Target, the probable D-glycero-D-manno-heptose-1,7-bisphosphate 7-phosphatase of Thermoplasma volcanium: MKTLFIDRDGTINKDCPYCHNPSDLFIYPDAVDLLQRYQDDGFRIIIVTNQSGIGRGYFTESQFKEFSDFMNDKLKENGIVISAIYYCPHKPEDSCNCRKPETGLFSEVLEDYKVDIPSSIVVGDRNEIDGEFARRIKLPFRLLRH

Starting design, an 84-residue minibinder: MEAEERLRELLRYFRANGLPRAAESFLRRLEEAAGASEARRQEIYRRNVRRYYNNNSEFFRERLGIPDEEAFYRWLERAAAARR

This is the structural model for those sequences.
């Protein structure tokens, strides 16, 4: 199945460093439009996100899940279904293999999903992170800025 | 529901919902946990929470009667023990 790999903070919702409360959520209207168009064209939507606030101790995985569930419910009110969220909880200092632009989260998706790679795409708001991630996994990249 | 029956229902759910590779990956991780030290088992279970429980929590709660992460860990430990 063709898959849209999309960043969360700064791409779907307004970036708010280390925010985890549902009241901090602002979803960009043009991100909603983009997600609707890709879903209507038969794409599965998978979020791939760096969440260093977890590794830094600013919020817990449970708080991240609550925020993520709230966001997914809001997207569902617009007919958008998020198939899964794959995230890196590490600090940059941890030198893990899953913090974008490292490709570990893409490898995890491939372990779980049958992806039609030639028909898939990456969307994000930062060339140096999301664009480089796309380049390393050899997928097209579409920049979405607000 | 018995630990093994829960596992069969999960694998059927993955296969039916376009996740056949997830079924294979879940079994592989469970067998790895069965032969692993306590520290390694806990690492595997935490990864399973991130990848499977959190992305499918409604199915785990409603269909398998696994209401939270703690119950999920206990089920994984029993399922891994059965494979030792």
């Amino acid at each position: 199945m063709k898959t849209l790999f999309i960043d969360r903070d700064g791409t779907i919702n307004k970036d708010c460093p280390y925010c985890h409360n549902p009241s901090d959520l602002f979803i960009y209207p043009d991100a909603v439009d983009l997600l609707q168009r890709y879903q209507d064209d038969g794409f599965r939507i998978i979020i791939v996100t760096n969440q260093s606030g977890i590794g830094r101790g600013y919020f817990t995985e449970s708080q991240f899940k609550e925020f993520s569930d709230f966001m997914n419910d809001k997207l569902k009110e617009n007919g958008i279904v998020i198939s899964a969220i794959y995230y890196c909880p590490h600090k940059p200092e941890d030198s893990c293999n899953c913090r974008k632009p490292e490709t570990g989260l893409f490898s995890e998706v491939l372990e779980d999903y049958k992806v039609d790679i030639p028909s898939s795409i990456v969307v994000g708001d930062r060339n140096e992170i999301d664009g480089e991630f796309a380049r390393r996994i050899k997928l097209p990249f579409r920049l979405l800025r607000h | 529901m018995e630990a093994e029956e829960r596992l069969r229902e999960l694998l059927r759910y993955f296969r039916a919902n376009g996740l056949p590779r997830a079924a294979e990956s879940f079994l592989r991780r469970l067998e790895e946990a069965a032969g692993a030290s306590e520290a390694r088992r806990q690492e595997i279970y935490r990864r399973n929470v991130r990848r499977y429980y959190n992305n499918n929590s409604e199915f785990f709660r409603e269909r398998l009667g696994i209401p939270d992460e703690e119950a999920f860990y206990r089920w994984l430990e029993r399922a891994a023990a059965a494979r030792r």

The target site includes an acidic stretch (E108, E111, D112) beside Y113, a strand (A84 to Y87) leading to H90, and a helix bearing E61, S62, F64 and K65. All structures and outcomes here are computed, not measured. The starting binder has no reliable placement, and each round mutates the best design so far.

## Round 1

How do A22K and R50Y affect binding?

Prediction: Strongly favourable; both are carried forward. Binder K22, on helix 2, lies against target D112, their backbones hydrogen-bonded. Binder Y50, on helix 3, rests on target F64, K65, I85 and Y87, a plausible seat for a ring. Neither mutation can be credited alone.

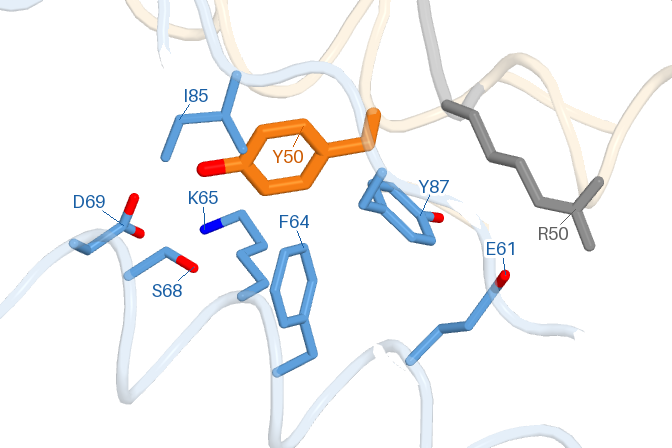
R50Y (old side chain gray, new orange) near target F64, K65, I85 and Y87 (blue). These views use one predicted model apiece and draw its polar contacts as dashes; the description keeps to bonds found in a majority of the models.

## Round 2

Is R28I with E69T affinity-enhancing, affinity-reducing or neutral?

Prediction: Sharply affinity-reducing. Binder R28 had a salt bridge to target E111, while binder E69 only grazed target S62 and K65. Placement becomes uncertain, perhaps partly because isoleucine cannot pair with a charge.

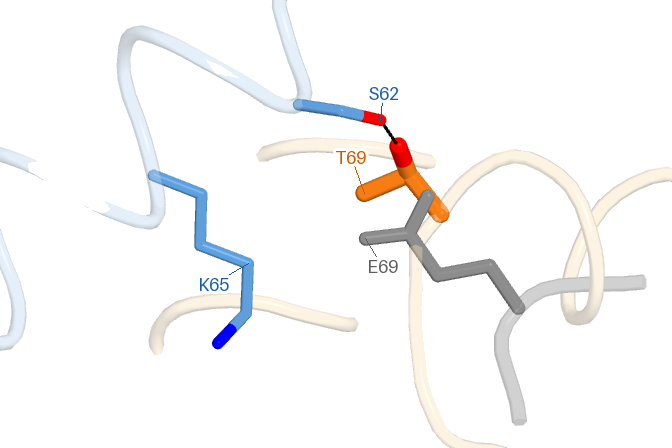
E69T near target S62 and K65.

## Round 3

Is binding lost with K22V?

Prediction: Yes, it declines steeply. No dependable pose remains. Valine branches close to the backbone and suits helices poorly, so it may disturb the backbone hydrogen bond to target D112.

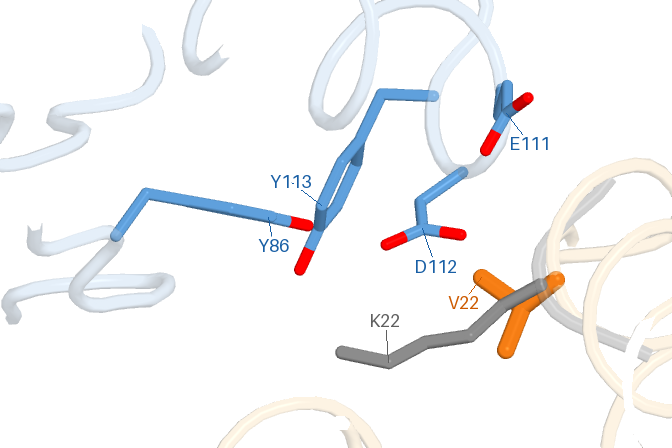
K22V near target E111, D112 and Y113.

## Round 4

What do R51K and Y52K do to binding?

Prediction: Binding suffers greatly. Binder R51 formed salt bridges with target E111 and D112 and hydrogen-bonded to the target's E108 backbone; binder Y52 merely brushed D112. The variant has no clear placement, possibly because lysine cannot span partners as arginine's broad head does.

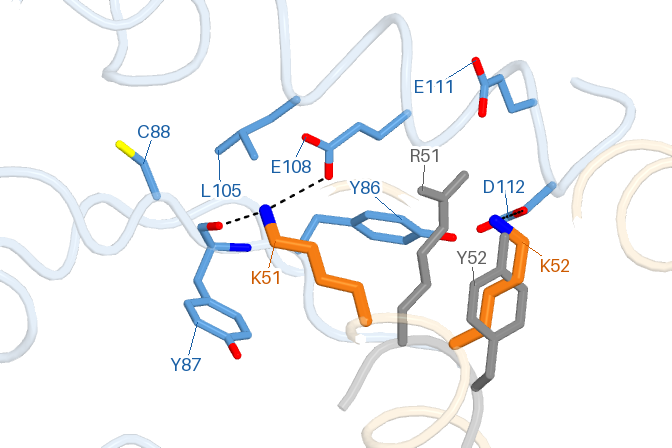
R51K and Y52K near target Y86, E108, E111 and D112.

## Round 5

Does R21E enhance affinity, reduce it or leave it alone?

Prediction: It reduces affinity. Glutamate still lies against target D112, Y113 and K114, but arginine's hydrogen bond to the target's L110 backbone goes, as does binder R28's salt bridge. Glutamate cannot donate that bond, and nearby acids probably repel it.

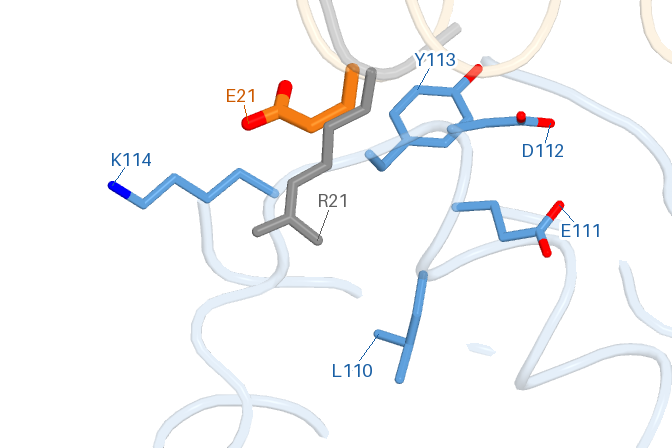
R21E near target L110, D112, Y113 and K114.

## Round 6

Is binding lost with R21V and S25Y?

Prediction: Yes, it falls sharply. Valine cannot replace binder R21's bond to target L110, and tyrosine may be too bulky where binder S25 fitted against target E111 and hydrogen-bonded to D112. Either could explain why no convincing pose emerges.

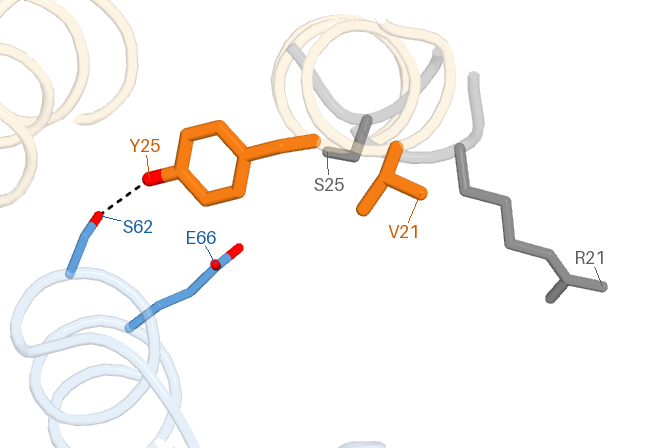
R21V and S25Y with target S62 and E66, the earlier binder overlaid on the variant's pose.

## Round 7

What is the effect of S25Y with E69Y?

Prediction: Very unfavourable for binding. Serine's hydrogen bond to target D112 is removed, and placement is again unreliable. Binder E69 had little contact, so suspicion falls on S25Y, though it is not tested alone.

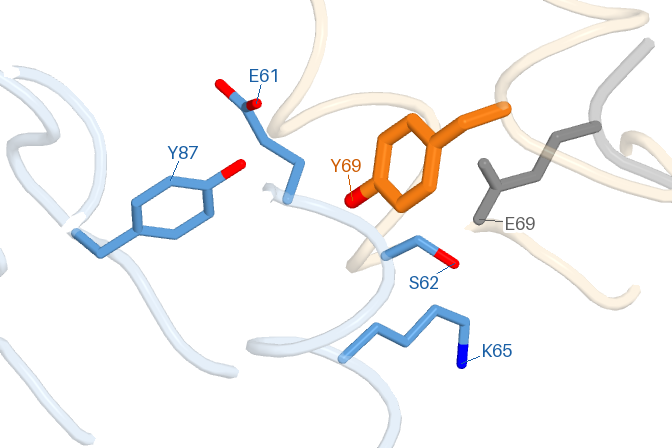
E69Y near target E61, S62, K65 and Y87.

## Round 8

Is R28A affinity-enhancing, affinity-reducing or neutral?

Prediction: Affinity-reducing. Alanine gives up the salt bridge to target E111 and finds no lasting contact. A new bridge from binder E69 to target K65 apparently fails to compensate.

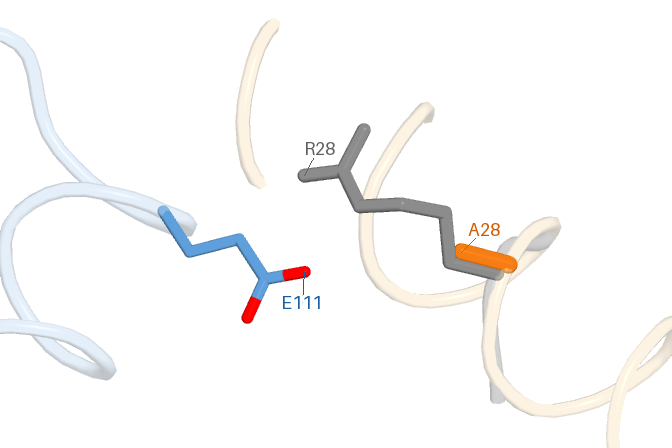
R28A near target E111.

## Round 9

Is binding lost with R21K and Y50D?

Prediction: Yes, it declines greatly. The binder shifts, and its K21 only skims target E111. Binder D50 forms a salt bridge with target K65, but the ring's packing is gone, as is binder K22's backbone bond to target D112. The new charge pairing seems a poor exchange, though either mutation could be responsible.

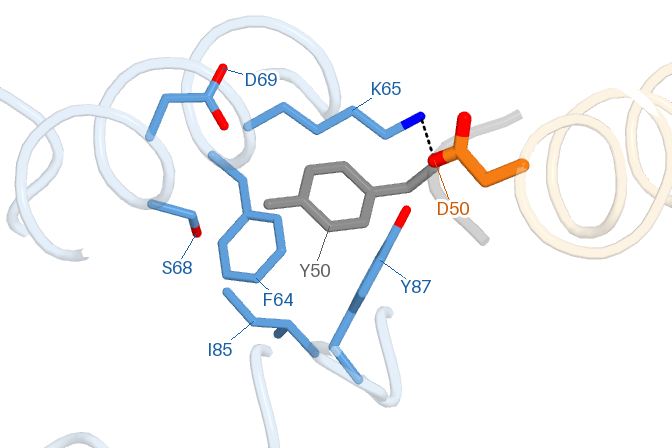
Y50D near target F64, K65, I85 and Y87.

## Round 10

How do R21N and R51K affect binding?

Prediction: Very unfavourably. Both arginines hydrogen-bonded to the target backbone, at L110 and E108, and without them the binder has no settled position. Their shorter replacements may lack the necessary reach.

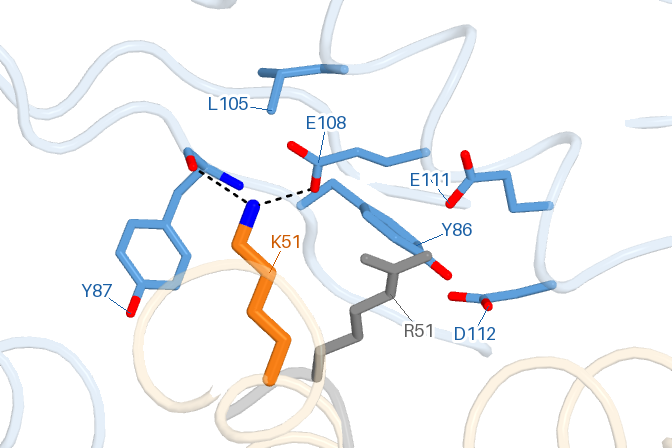
R51K near target Y86, E108, E111 and D112.

## Round 11

Is N54F affinity-enhancing, affinity-reducing or neutral?

Prediction: Slightly affinity-enhancing, and it joins the best design so far. Asparagine lay against target K65 alone, whereas phenylalanine also covers target E61 and S62. Broader packing on this helix may explain the small gain.

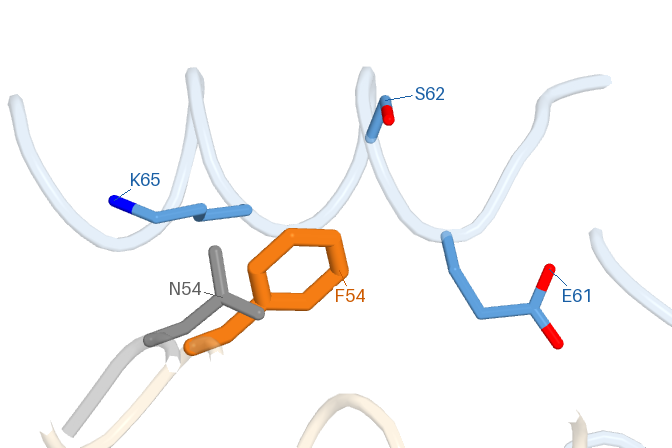
N54F near target E61, S62 and K65.

## Round 12

Is binding lost with N55E?

Prediction: Yes, it drops steeply. Binder N55 lightly touched target A84 and I85, and glutamate leaves the pose in doubt. So faint a contact explains little, though a charge beside these nonpolar residues could be costly.

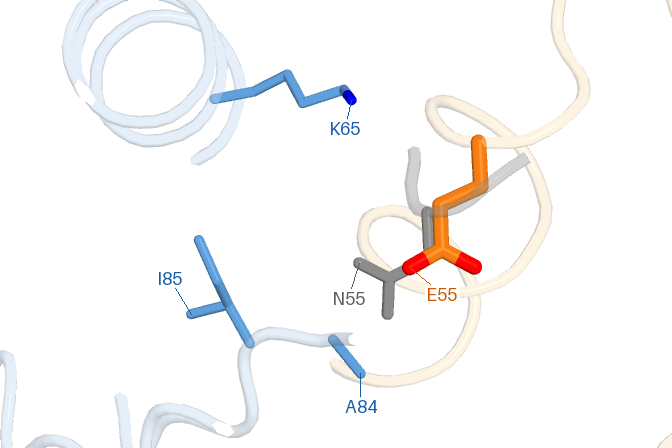
N55E near target K65, A84 and I85.

## Round 13

What does F54H do to binding?

Prediction: Binding suffers. Histidine hydrogen-bonds to target K65 but no longer covers target E61 and S62, and binder Y50 loses target F64. Nonpolar coverage appears more useful here than the added bond.

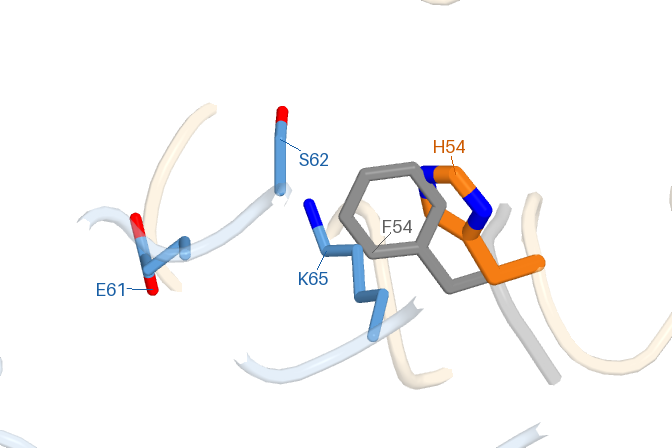
F54H near target E61, S62 and K65.

## Round 14

Does R12A enhance affinity, reduce it or neither?

Prediction: Neither, and it is not kept. On binder helix 1, neither arginine nor alanine makes lasting contact with the target, which probably explains the indifference.

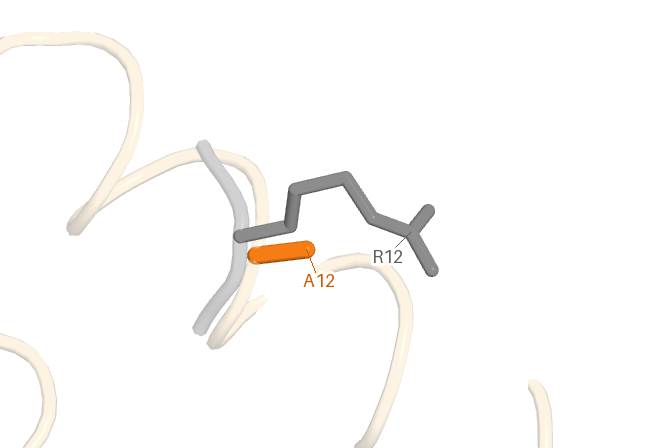
R12A, with no target residue near enough to draw.

## Round 15

Is binding lost with F54Q and N55F?

Prediction: Yes, it declines sharply. Glutamine removes the ring that covered target E61, S62 and K65, while the new phenylalanine may crowd target A84 and I85. No trustworthy pose remains to separate these effects.

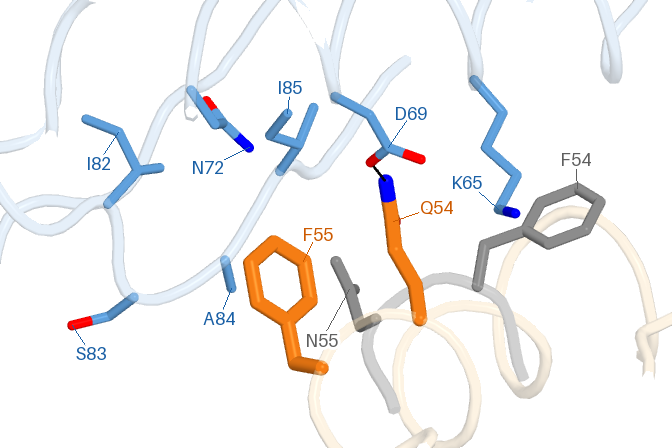
F54Q and N55F near target K65, A84 and I85.

## Round 16

What is the effect of K22I with R46E?

Prediction: Strongly unfavourable for binding. Binder K22 had a salt bridge to target D112, and binder R46 grazed target E61 and Y87; now placement is uncertain. Isoleucine branches like valine and may fit as badly, while target E61 could repel the glutamate.

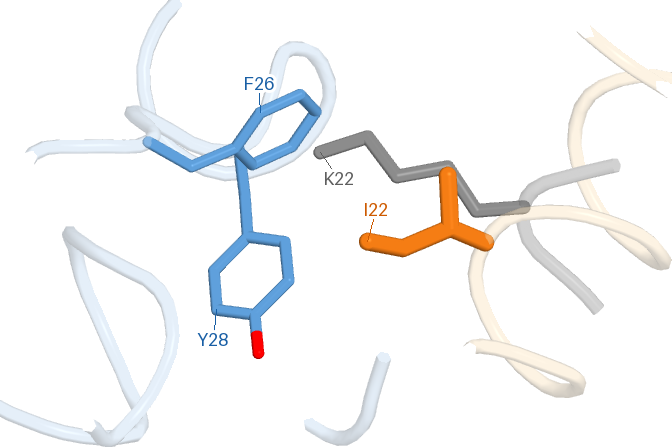
K22I with target F26 and Y28, the earlier binder overlaid on the variant's pose.

## Round 17

Is K22A with F54V affinity-enhancing, affinity-reducing or neutral?

Prediction: About neutral, so neither is kept. Alanine trades the salt bridge with target D112 for a backbone hydrogen bond, suggesting that the charge is dispensable. Valine only brushes target K65, D69 and Y87. A gain at one position might mask a loss at the other.

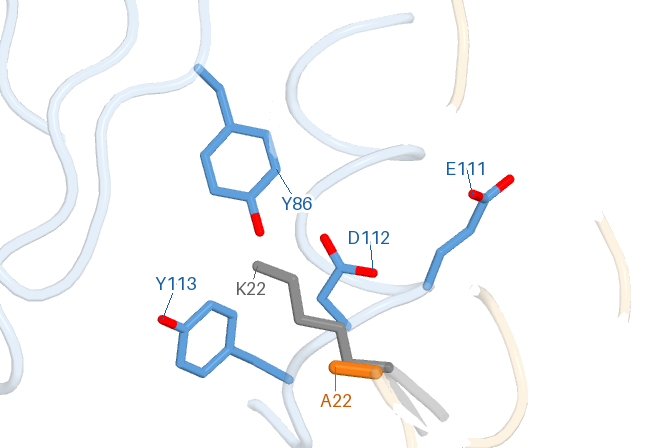
K22A near target E111, D112 and Y113.

## Round 18

Is binding lost with R29A and Y50R?

Prediction: No, it is roughly preserved, and the best design so far stands. Alanine drops a salt bridge to target E111. Binder R50 leans on target Y87 and P89, giving up tyrosine's contacts with target F64, K65, S68 and I85. Binder F54 now reaches target F64, which may compensate.

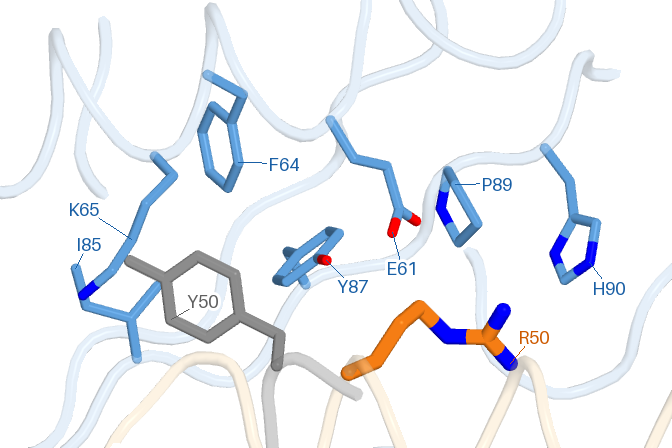
Y50R near target F64, K65, Y87 and P89.

## Round 19

How do K22A and R29K affect binding?

Prediction: Binding improves, and both are kept. Binder A22 makes the backbone bond to target D112, and binder K29 retains arginine's salt bridge to target E111. Binder S25 gains a hydrogen bond to the target's E111 backbone and binder R47 to target H90, while binder R28 loses its bridge. These shifts also appear in round 17, so they do not fully explain the gain.

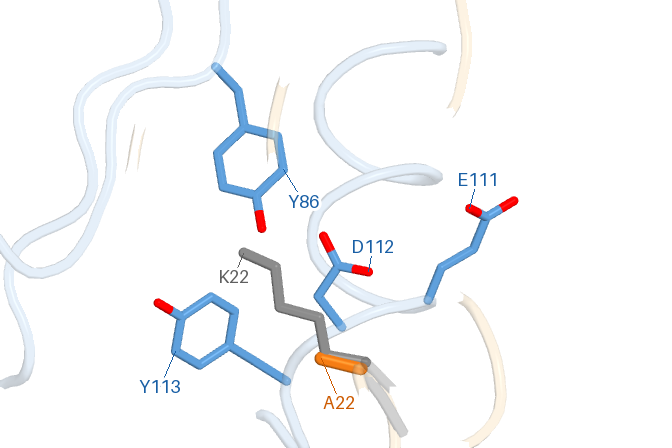
K22A near target Y86, E111, D112 and Y113.

## What the target wants

The best design overall comes from round 19. It differs from the start by R29K, R50Y and N54F, and is predicted to bind far better, with a confidently modelled interface.

Final design: MEAEERLRELLRYFRANGLPRAAESFLRKLEEAAGASEARRQEIYRRNVYRYYFNNSEFFRERLGIPDEEAFYRWLERAAAARR

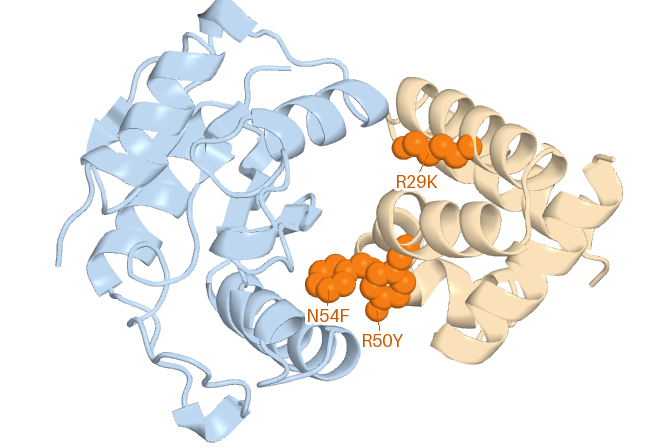
The final complex, target pale blue and binder pale orange, with side chains that differ from the start as orange spheres.

Around the target's acidic stretch, the predictions favour positive charges and hydrogen-bond donors: binder R21 and R51, supported by a small S25, K29 and Y52. Binder R28 helps earlier, though its bridge is absent at the end. Binder position 22 accepts alanine or lysine, with its backbone close to target D112.

Across the target's helix and strand, they favour aromatic packing and a neutral, polar binder N55. In the final model, binder F54 occupies the patch formed by target F64, K65, I85 and Y87, while binder Y50 rests on target E61. Arginine at binder position 50 is tolerated alongside R29A and F54.

On the binder, the predictions disfavour glutamate at 21 or 55, valine at 22 and histidine at 54. Isoleucine at 22, tyrosine at 25, aspartate at 50 and lysine at 51 also look risky, although that evidence comes only from paired mutations.